Side-chain changes in a nanobody designed against ribosomal protein uS19

The target was small ribosomal subunit protein uS19: MVKEFAYRGIPKEELDNMSLEKLFQLFNARQRRSLTRGITDGKRKLIEEIKAAKAGKLKNPIKTHVRDLIILPYMVDVTVNVFSGKEFRPVTIRTEMIGHYLGEYVITNRKVSHGAPGVGASRSSLYVPLK

The starting nanobody, numbered sequentially rather than by an antibody scheme, was: QVQLVESGGGSVQAGGSLRLSCAASGNIRSIDAMGWFRQGPGKEREGVASINIVLDLTYYTDSVKGRFTISQDNAKNTIYLQMNSLKPEDTAMYFCAGARDWNRLRGRPHPDNYWGRGTQVTVSS

Modelled complex:
Amino acid sequence: MVKEFAYRGIPKEELDNMSLEKLFQLFNARQRRSLTRGITDGKRKLIEEIKAAKAGKLKNPIKTHVRDLIILPYMVDVTVNVFSGKEFRPVTIRTEMIGHYLGEYVITNRKVSHGAPGVGASRSSLYVPLK
Amino acid sequence: QVQLVESGGGSVQAGGSLRLSCAASGNIRSIDAMGWFRQGPGKEREGVASINIVLDLTYYTDSVKGRFTISQDNAKNTIYLQMNSLKPEDTAMYFCAGARDWNRLRGRPHPDNYWGRGTQVTVSS
Repeated sequence: MVKEFAYRGIPKEELDNMSLEKLFQLFNARQRRSLTRGITDGKRKLIEEIKAAKAGKLKNPIKTHVRDLIILPYMVDVTVNVFSGKEFRPVTIRTEMIGHYLGEYVITNRKVSHGAPGVGASRSSLYVPLK
Repeated sequence: QVQLVESGGGSVQAGGSLRLSCAASGNIRSIDAMGWFRQGPGKEREGVASINIVLDLTYYTDSVKGRFTISQDNAKNTIYLQMNSLKPEDTAMYFCAGARDWNRLRGRPHPDNYWGRGTQVTVSS
């Protein structure tokens, strides 16, 4: 069995080469609304840093509290450190993530516990959803 | 307050090209999108092309797809409309618009949009 990524029937290779305008038409109403409404200052800063990283001009690691950014093709291969409630967790953006929210890929293994001190579990998984 | 200043309008023969510019100044962070509307004689103002200046997403009305290209220069807070293969029906006053919500620039004019004064484009046969 060959595992194959596709977004709404579009294979990875086609998605990587798709114009942003065509990709936008494939998004559902919620995704399009997220991209057409006013952009918060935090989201704007994050987008600017991602563009700087792609241009090789970024001097510091990207850190953000933004989880509701829709991933777009030009963001692929950028690593973003996203706040997970207690710490920043690295997310390296991949083609398979296009159209999904950034926060979907932030590994969080916090469970309700009996007050046990941190166990380091937050760094134990290379957890990438397979779809 | 955002101020929008258009330039580049003029007269051209059918099949020709023009490039419009719109420079934004003032509270630019209050808008996430800029674009172009046009109003022909006796017609209502209609959206032509727009760009989400943060995300670089573009929109074109069907009648101009493949002929017009919108672009931006973020360093200058300026958008451009390259208009190629112009037709007499493209004759109109072209208005630059700005908005927080990009949807306001993808169809009918919205009263809360920022507007420029307009620049005339005339295409003769």

All structures and binding effects described here were computed, and none was measured.

1. The candidate V54M + R100E was less likely to bind than the starting design, by the model. In CDR2, Val54 had rested against the target's Ile39, Arg44 and Ile47, with a backbone hydrogen bond to Lys51, while Arg100 of CDR3 lay against the target's Gly38. With a longer side chain at one site and a reversed charge at the other, the nanobody could not be placed reliably. Either change may have been responsible, and both were discarded.

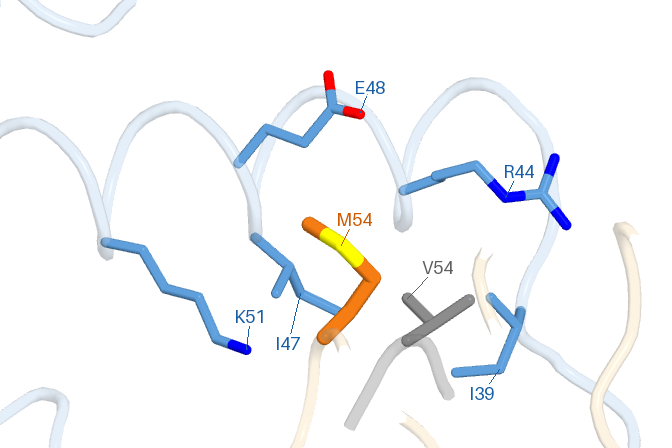
V54M beside the target's Ile39, Arg44, Ile47 and Lys51, with the old side chain in gray, the new one in orange and target residues in blue. Only one of the repeated predictions is pictured each time, with dashes for its possible hydrogen bonds; the text counts only contacts that most of the models share.

2. T58V + N103G brought a large predicted gain. Thr58 in CDR2 had hydrogen bonded to the target's Glu21, and valine simply leaned against that residue. In CDR3, Asn103 had only grazed the target's Thr36, whereas glycine formed a backbone-to-backbone hydrogen bond with it, perhaps because a residue without a side chain let the loop approach more closely. The binder's Tyr60 also reached Glu21 and its Asp101 engaged Arg37 and Gly38, although Asn52 lost a hydrogen bond to the target's Leu35. Neither change could be credited alone, and the pair became the running best.

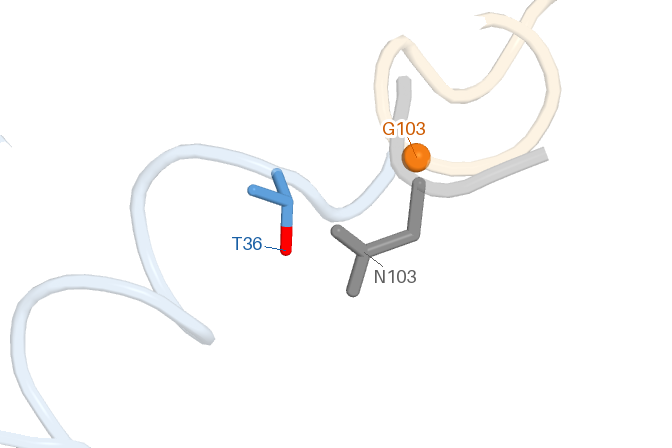
N103G beside the target's Thr36.

3. Predicted affinity was much lower with D32E + L55E. Asp32 in CDR1 had formed a salt bridge with the target's Arg44 and a hydrogen bond to the backbone of Ile39. Leu55 in CDR2 had sat among the target's Ile39, Ile47 and Leu72. No dependable arrangement of the complex emerged for this candidate. Burying a carboxylate among hydrophobic side chains is costly and offered a plausible explanation, but the change at position 32 may also have contributed.

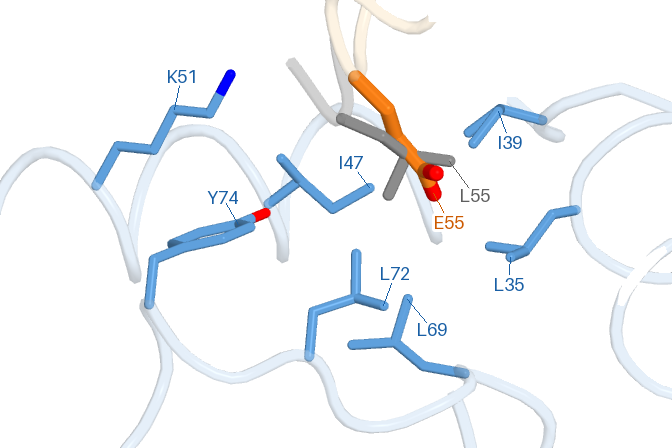
L55E among the target's Leu35, Ile39, Ile47, Leu69 and Leu72.

4. I28K produced a predicted loss. Ile28 in CDR1 had made only glancing contact with the target's Arg44, and lysine kept no consistent contact with the target at all. An added positive charge near that arginine may have been unfavorable, or isoleucine may have helped to shape its own loop, but the contacts did not reveal the cause.

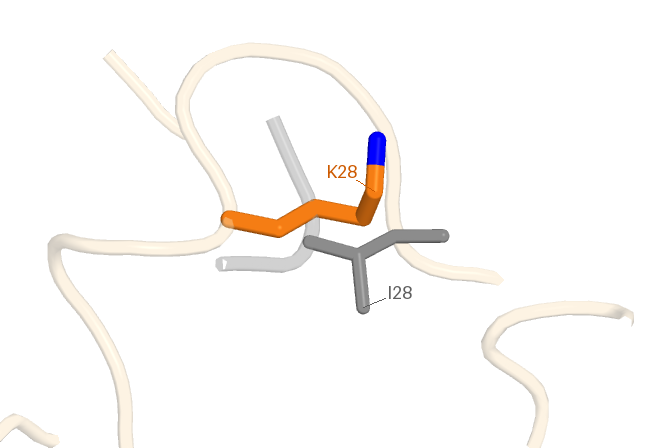
I28K, with no target residue near enough to be drawn.

5. With L55Y, the nanobody was less likely to bind, by the model. The aromatic ring retained leucine's contacts with the target's Ile39, Ile47 and Leu72 and extended to Leu35 and Leu69, while the backbone hydrogen bond to Tyr74 survived. Elsewhere, the binder's Asn52 recovered its bond to Leu35, but Tyr60 came away from the target's Glu21. The broader hydrophobic contact did not account for the result, and the running best kept leucine.

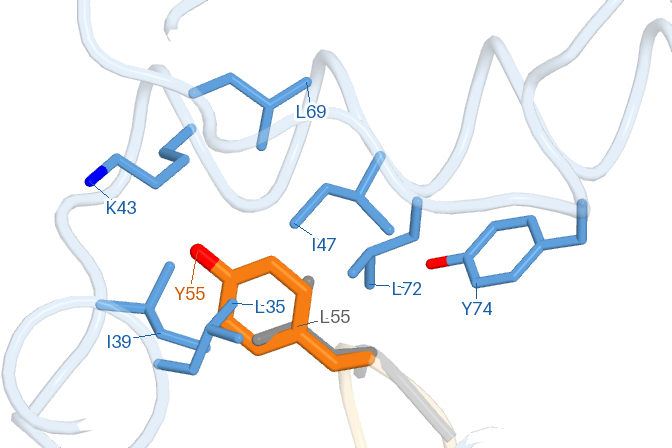
L55Y among the target's Leu35, Ile39, Ile47, Leu69, Leu72 and Tyr74.

6. A large predicted loss followed D56T. Asp56 in CDR2 had formed a salt bridge with Lys51, on a helix of the target. Threonine still hydrogen bonded to that lysine but offered it no opposing charge. Since no other contact was seen to change, the charge pairing itself appeared to be what mattered.

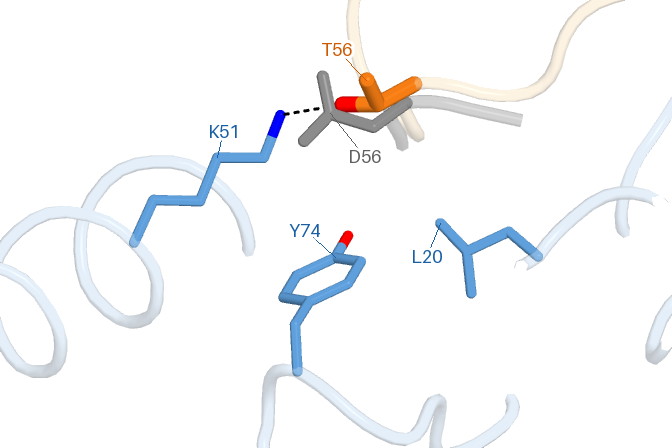
D56T near the target's Leu20, Lys51 and Tyr74.

7. D32Y lowered the predicted affinity. Tyrosine preserved the hydrogen bond to the backbone of the target's Ile39 and added one to Asp41, but it lay against Arg44 where aspartate had made a salt bridge. The binder's Arg29 gained a backbone hydrogen bond to Arg44, while Leu55 and Arg100 lost hydrogen bonds and Tyr60 left the target's Glu21. The new contacts apparently did not make up for the missing charge and these wider disturbances.

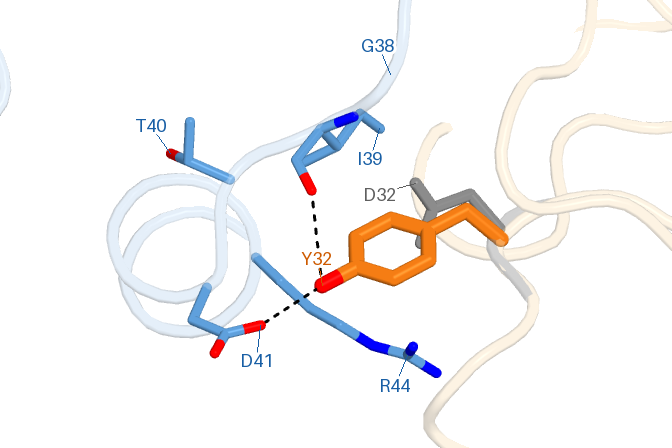
D32Y beside the target's Ile39, Asp41 and Arg44.

8. D32E on its own also gave a predicted loss. Glutamate touched the target's Gly38 and Ile39 and kept the bond to the Ile39 backbone, yet it formed no salt bridge with Arg44 despite carrying the same charge as aspartate. The binder's Arg29 again bonded to Arg44, but Arg100 and Asp101 lost their hydrogen bonds to the target's backbone. Position 32 therefore seemed to need the right length as well as the right charge. The milder outcome than in candidate 3 suggested that L55E had added to the damage there.

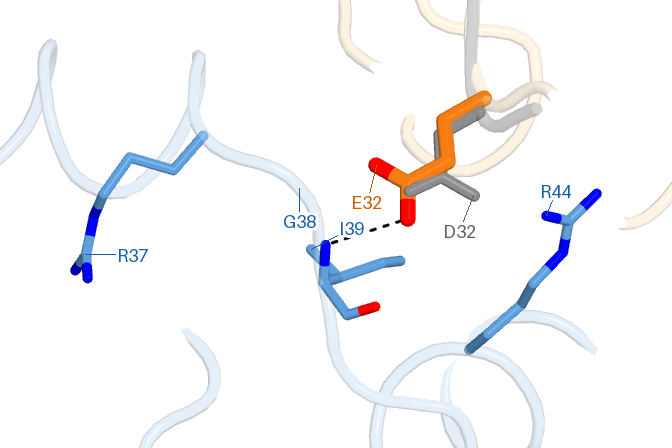
D32E beside the target's Gly38, Ile39 and Arg44.

9. By the model, G103T made the nanobody far less likely to bind. Threonine made contact with the target's Thr36, but the backbone-to-backbone hydrogen bond made by glycine disappeared. The original asparagine had also lacked that bond, which suggested that a side chain at this point in CDR3 either held the two backbones apart or disfavored the necessary loop shape. Glycine was retained.

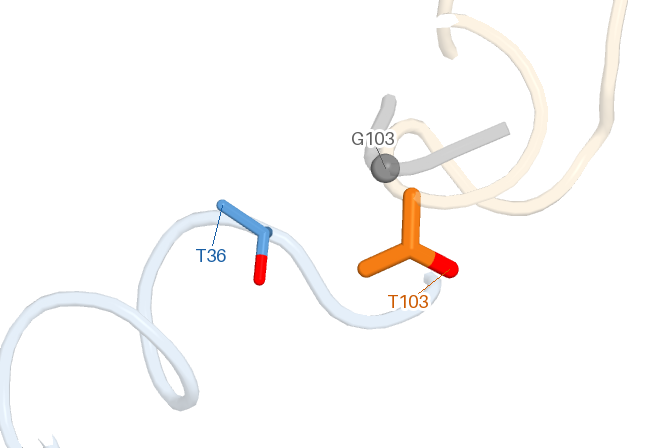
G103T beside the target's Thr36.

10. Predicted affinity fell with L55V. The shorter, branched side chain reached only the target's Leu72, giving up Ile39 and Ile47, and the backbone hydrogen bond to Tyr74 was lost. The binder's Asn52 and Val58 gained hydrogen bonds to Leu35 and Glu21, respectively, while Tyr60 lost its contact with Glu21. Valine was hydrophobic but probably too small to span this patch.

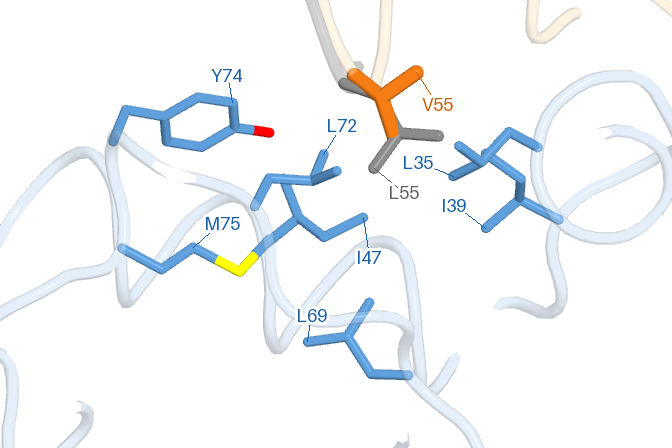
L55V near the target's Ile39, Ile47, Leu72 and Tyr74.

11. N52K yielded a predicted gain. Asn52 in CDR2 had only brushed the target's Leu35 and Ile39. Lysine lay along Ile39 and hydrogen bonded to the backbone of Leu35, Thr36 and Arg37, where a target helix gives way to a loop. Helix ends expose carbonyl oxygens, which probably suited an ammonium group on a long side chain. In CDR3, Asp101 exchanged its contacts with the target's Arg37 and Gly38 for a salt bridge with Arg33, and Arg106 gained a hydrogen bond to Thr36. Although the binder's Ile31 lost its backbone bond to Arg44, this candidate became the running best.

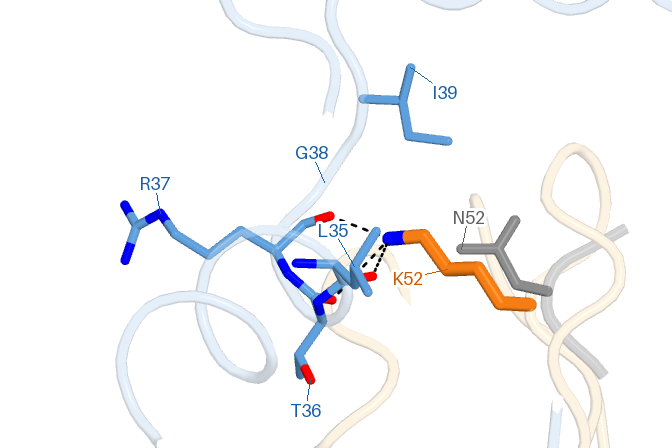
N52K beside the target's Leu35, Thr36, Arg37 and Ile39.

12. L55T caused a large predicted loss. In the new running best, Leu55 had nestled against the target's Leu35, Ile39 and Ile47, with its backbone bonded to Tyr74. With threonine, the model could not settle on how the two proteins met. Threonine resembles valine in shape but carries a hydroxyl, so it probably both underfilled the patch and brought a polar group into nonpolar surroundings.

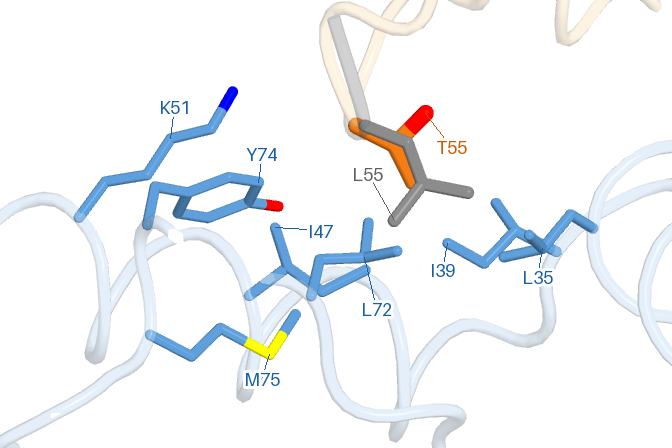
L55T near the target's Leu35, Ile39, Ile47 and Tyr74.

13. The candidate V54D + R100E had much lower predicted affinity. Val54 had covered the target's Ile39, Arg44 and Ile47. Arg100 had touched Gly38 and hydrogen bonded to the Ile39 backbone, despite lying near the like-charged Arg44. Acidic residues might seem suited to the vicinity of that arginine, but no reliable complex was obtained. Aspartate presumably matched the isoleucines poorly, and glutamate could not donate a side-chain hydrogen bond as arginine can. As in candidate 1, the two effects could not be separated.

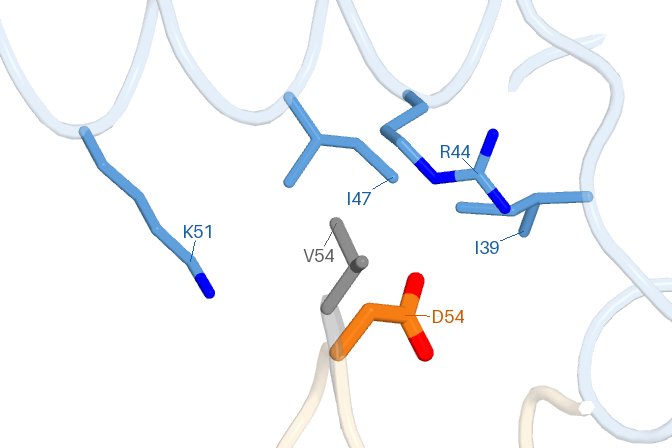
V54D beside the target's Ile39, Arg44, Ile47 and Lys51.

14. L55Y, now made alongside Lys52, raised the predicted affinity. Tyrosine kept leucine's contacts with the target's Leu35, Ile39 and Ile47, added Leu69 and Leu72, and preserved the backbone bond to Tyr74. The framework residue Lys65 gained a salt bridge with the target's Glu21, while Arg100 slipped off Gly38. The ring touched the same residues as in candidate 5, but this time Tyr60 stayed on Glu21. Because those two candidates differed only at position 52, lysine may have held CDR2 so that the larger ring could be accommodated. Tyr55 joined the running best.

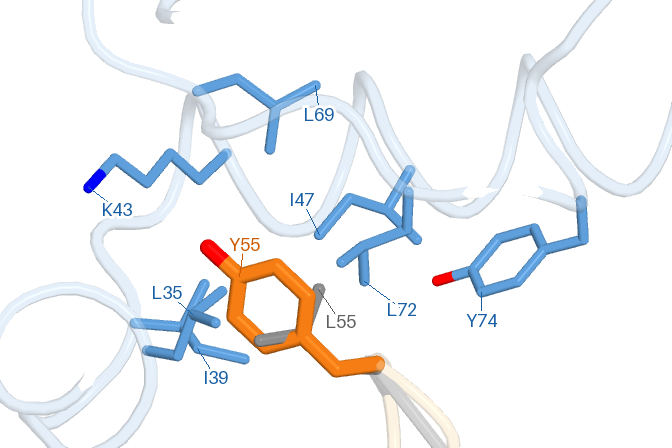
L55Y surrounded by the target's Leu35, Ile39, Ile47, Leu69, Leu72 and Tyr74.

15. R106E left the nanobody much less likely to bind, by the model. Arg106 in CDR3 had lain against the target's Phe24 and hydrogen bonded to Thr36, whereas glutamate maintained no contact with the target. Arginine's long chain and flat, positive tip are well suited to an aromatic neighbor, and a shorter, negative side chain probably could replace neither interaction.

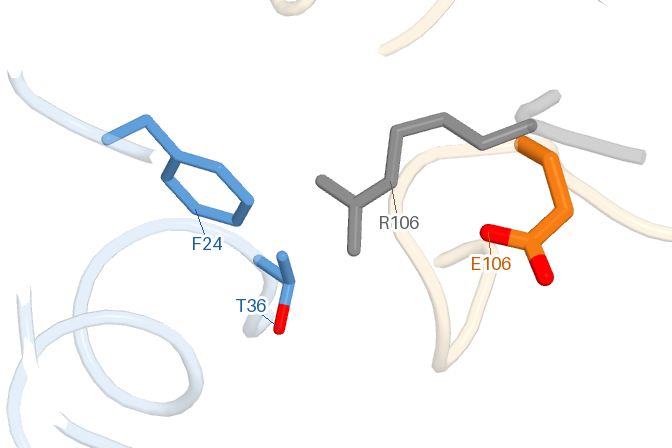
R106E near the target's Phe24 and Thr36.

16. For D101Q, the predicted loss was large. Asp101 in CDR3 had formed a salt bridge with the target's Arg33, and neutral glutamine rested against Arg37 and Gly38 instead. The binder's Asp32 also lost its bonds to Arg44 and Ile39, and Lys52 lost its bond to Thr36. New contacts from Arg29 and Ile31 to the target's Arg44, and from Lys52 to Leu35, did not compensate. Asp101 thus appeared to help position the neighboring loops as well as to pair with Arg33.

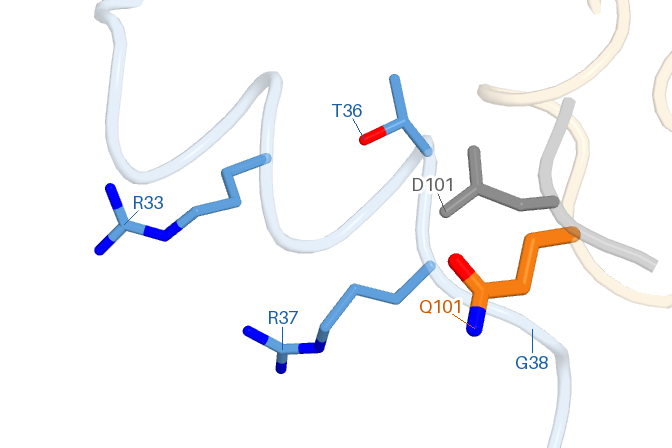
D101Q near the target's Arg33, Thr36, Arg37 and Gly38.

The best design overall was candidate 14, carrying N52K + L55Y + T58V + N103G. Its interface was modelled with confidence, and its predicted affinity was much higher than that of the starting design.

Its sequence was: QVQLVESGGGSVQAGGSLRLSCAASGNIRSIDAMGWFRQGPGKEREGVASIKIVYDLVYYTDSVKGRFTISQDNAKNTIYLQMNSLKPEDTAMYFCAGARDWGRLRGRPHPDNYWGRGTQVTVSS

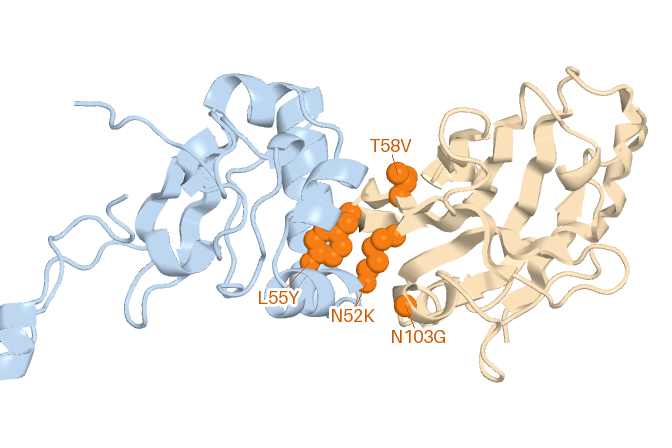
The whole final complex, with the target in pale blue, the nanobody in pale orange and the side chains that differ from the start as orange spheres.

Taken together, the predictions favored a hydrophobic CDR2 core. The binder's Val54 and Tyr55 covered the target's patch around Ile39 and Ile47, while Leu57 and CDR3's Trp102, neither of which was varied, met Phe24 and its neighbors. Position 55 called for a large, mostly nonpolar side chain, with tyrosine preferred to leucine only when Lys52 was present. Around this core, the predictions favored aspartates at binder positions 32, 56 and 101, facing the target's Arg44, Lys51 and Arg33. They also favored lysine at 52 to bond with the target's backbone from Leu35 to Arg37, glycine at 103 beside Thr36, and arginine at 106 against Phe24. The changes to avoid, by the model, were shortening residue 55, adding a side chain at 103, neutralizing those aspartates or lengthening Asp32, and placing lysine at 28. Despite the target's many basic residues, no candidate that introduced a new acid at 54, 55, 100 or 106 was favored, so negative charge seemed useful only where it could reach a specific partner.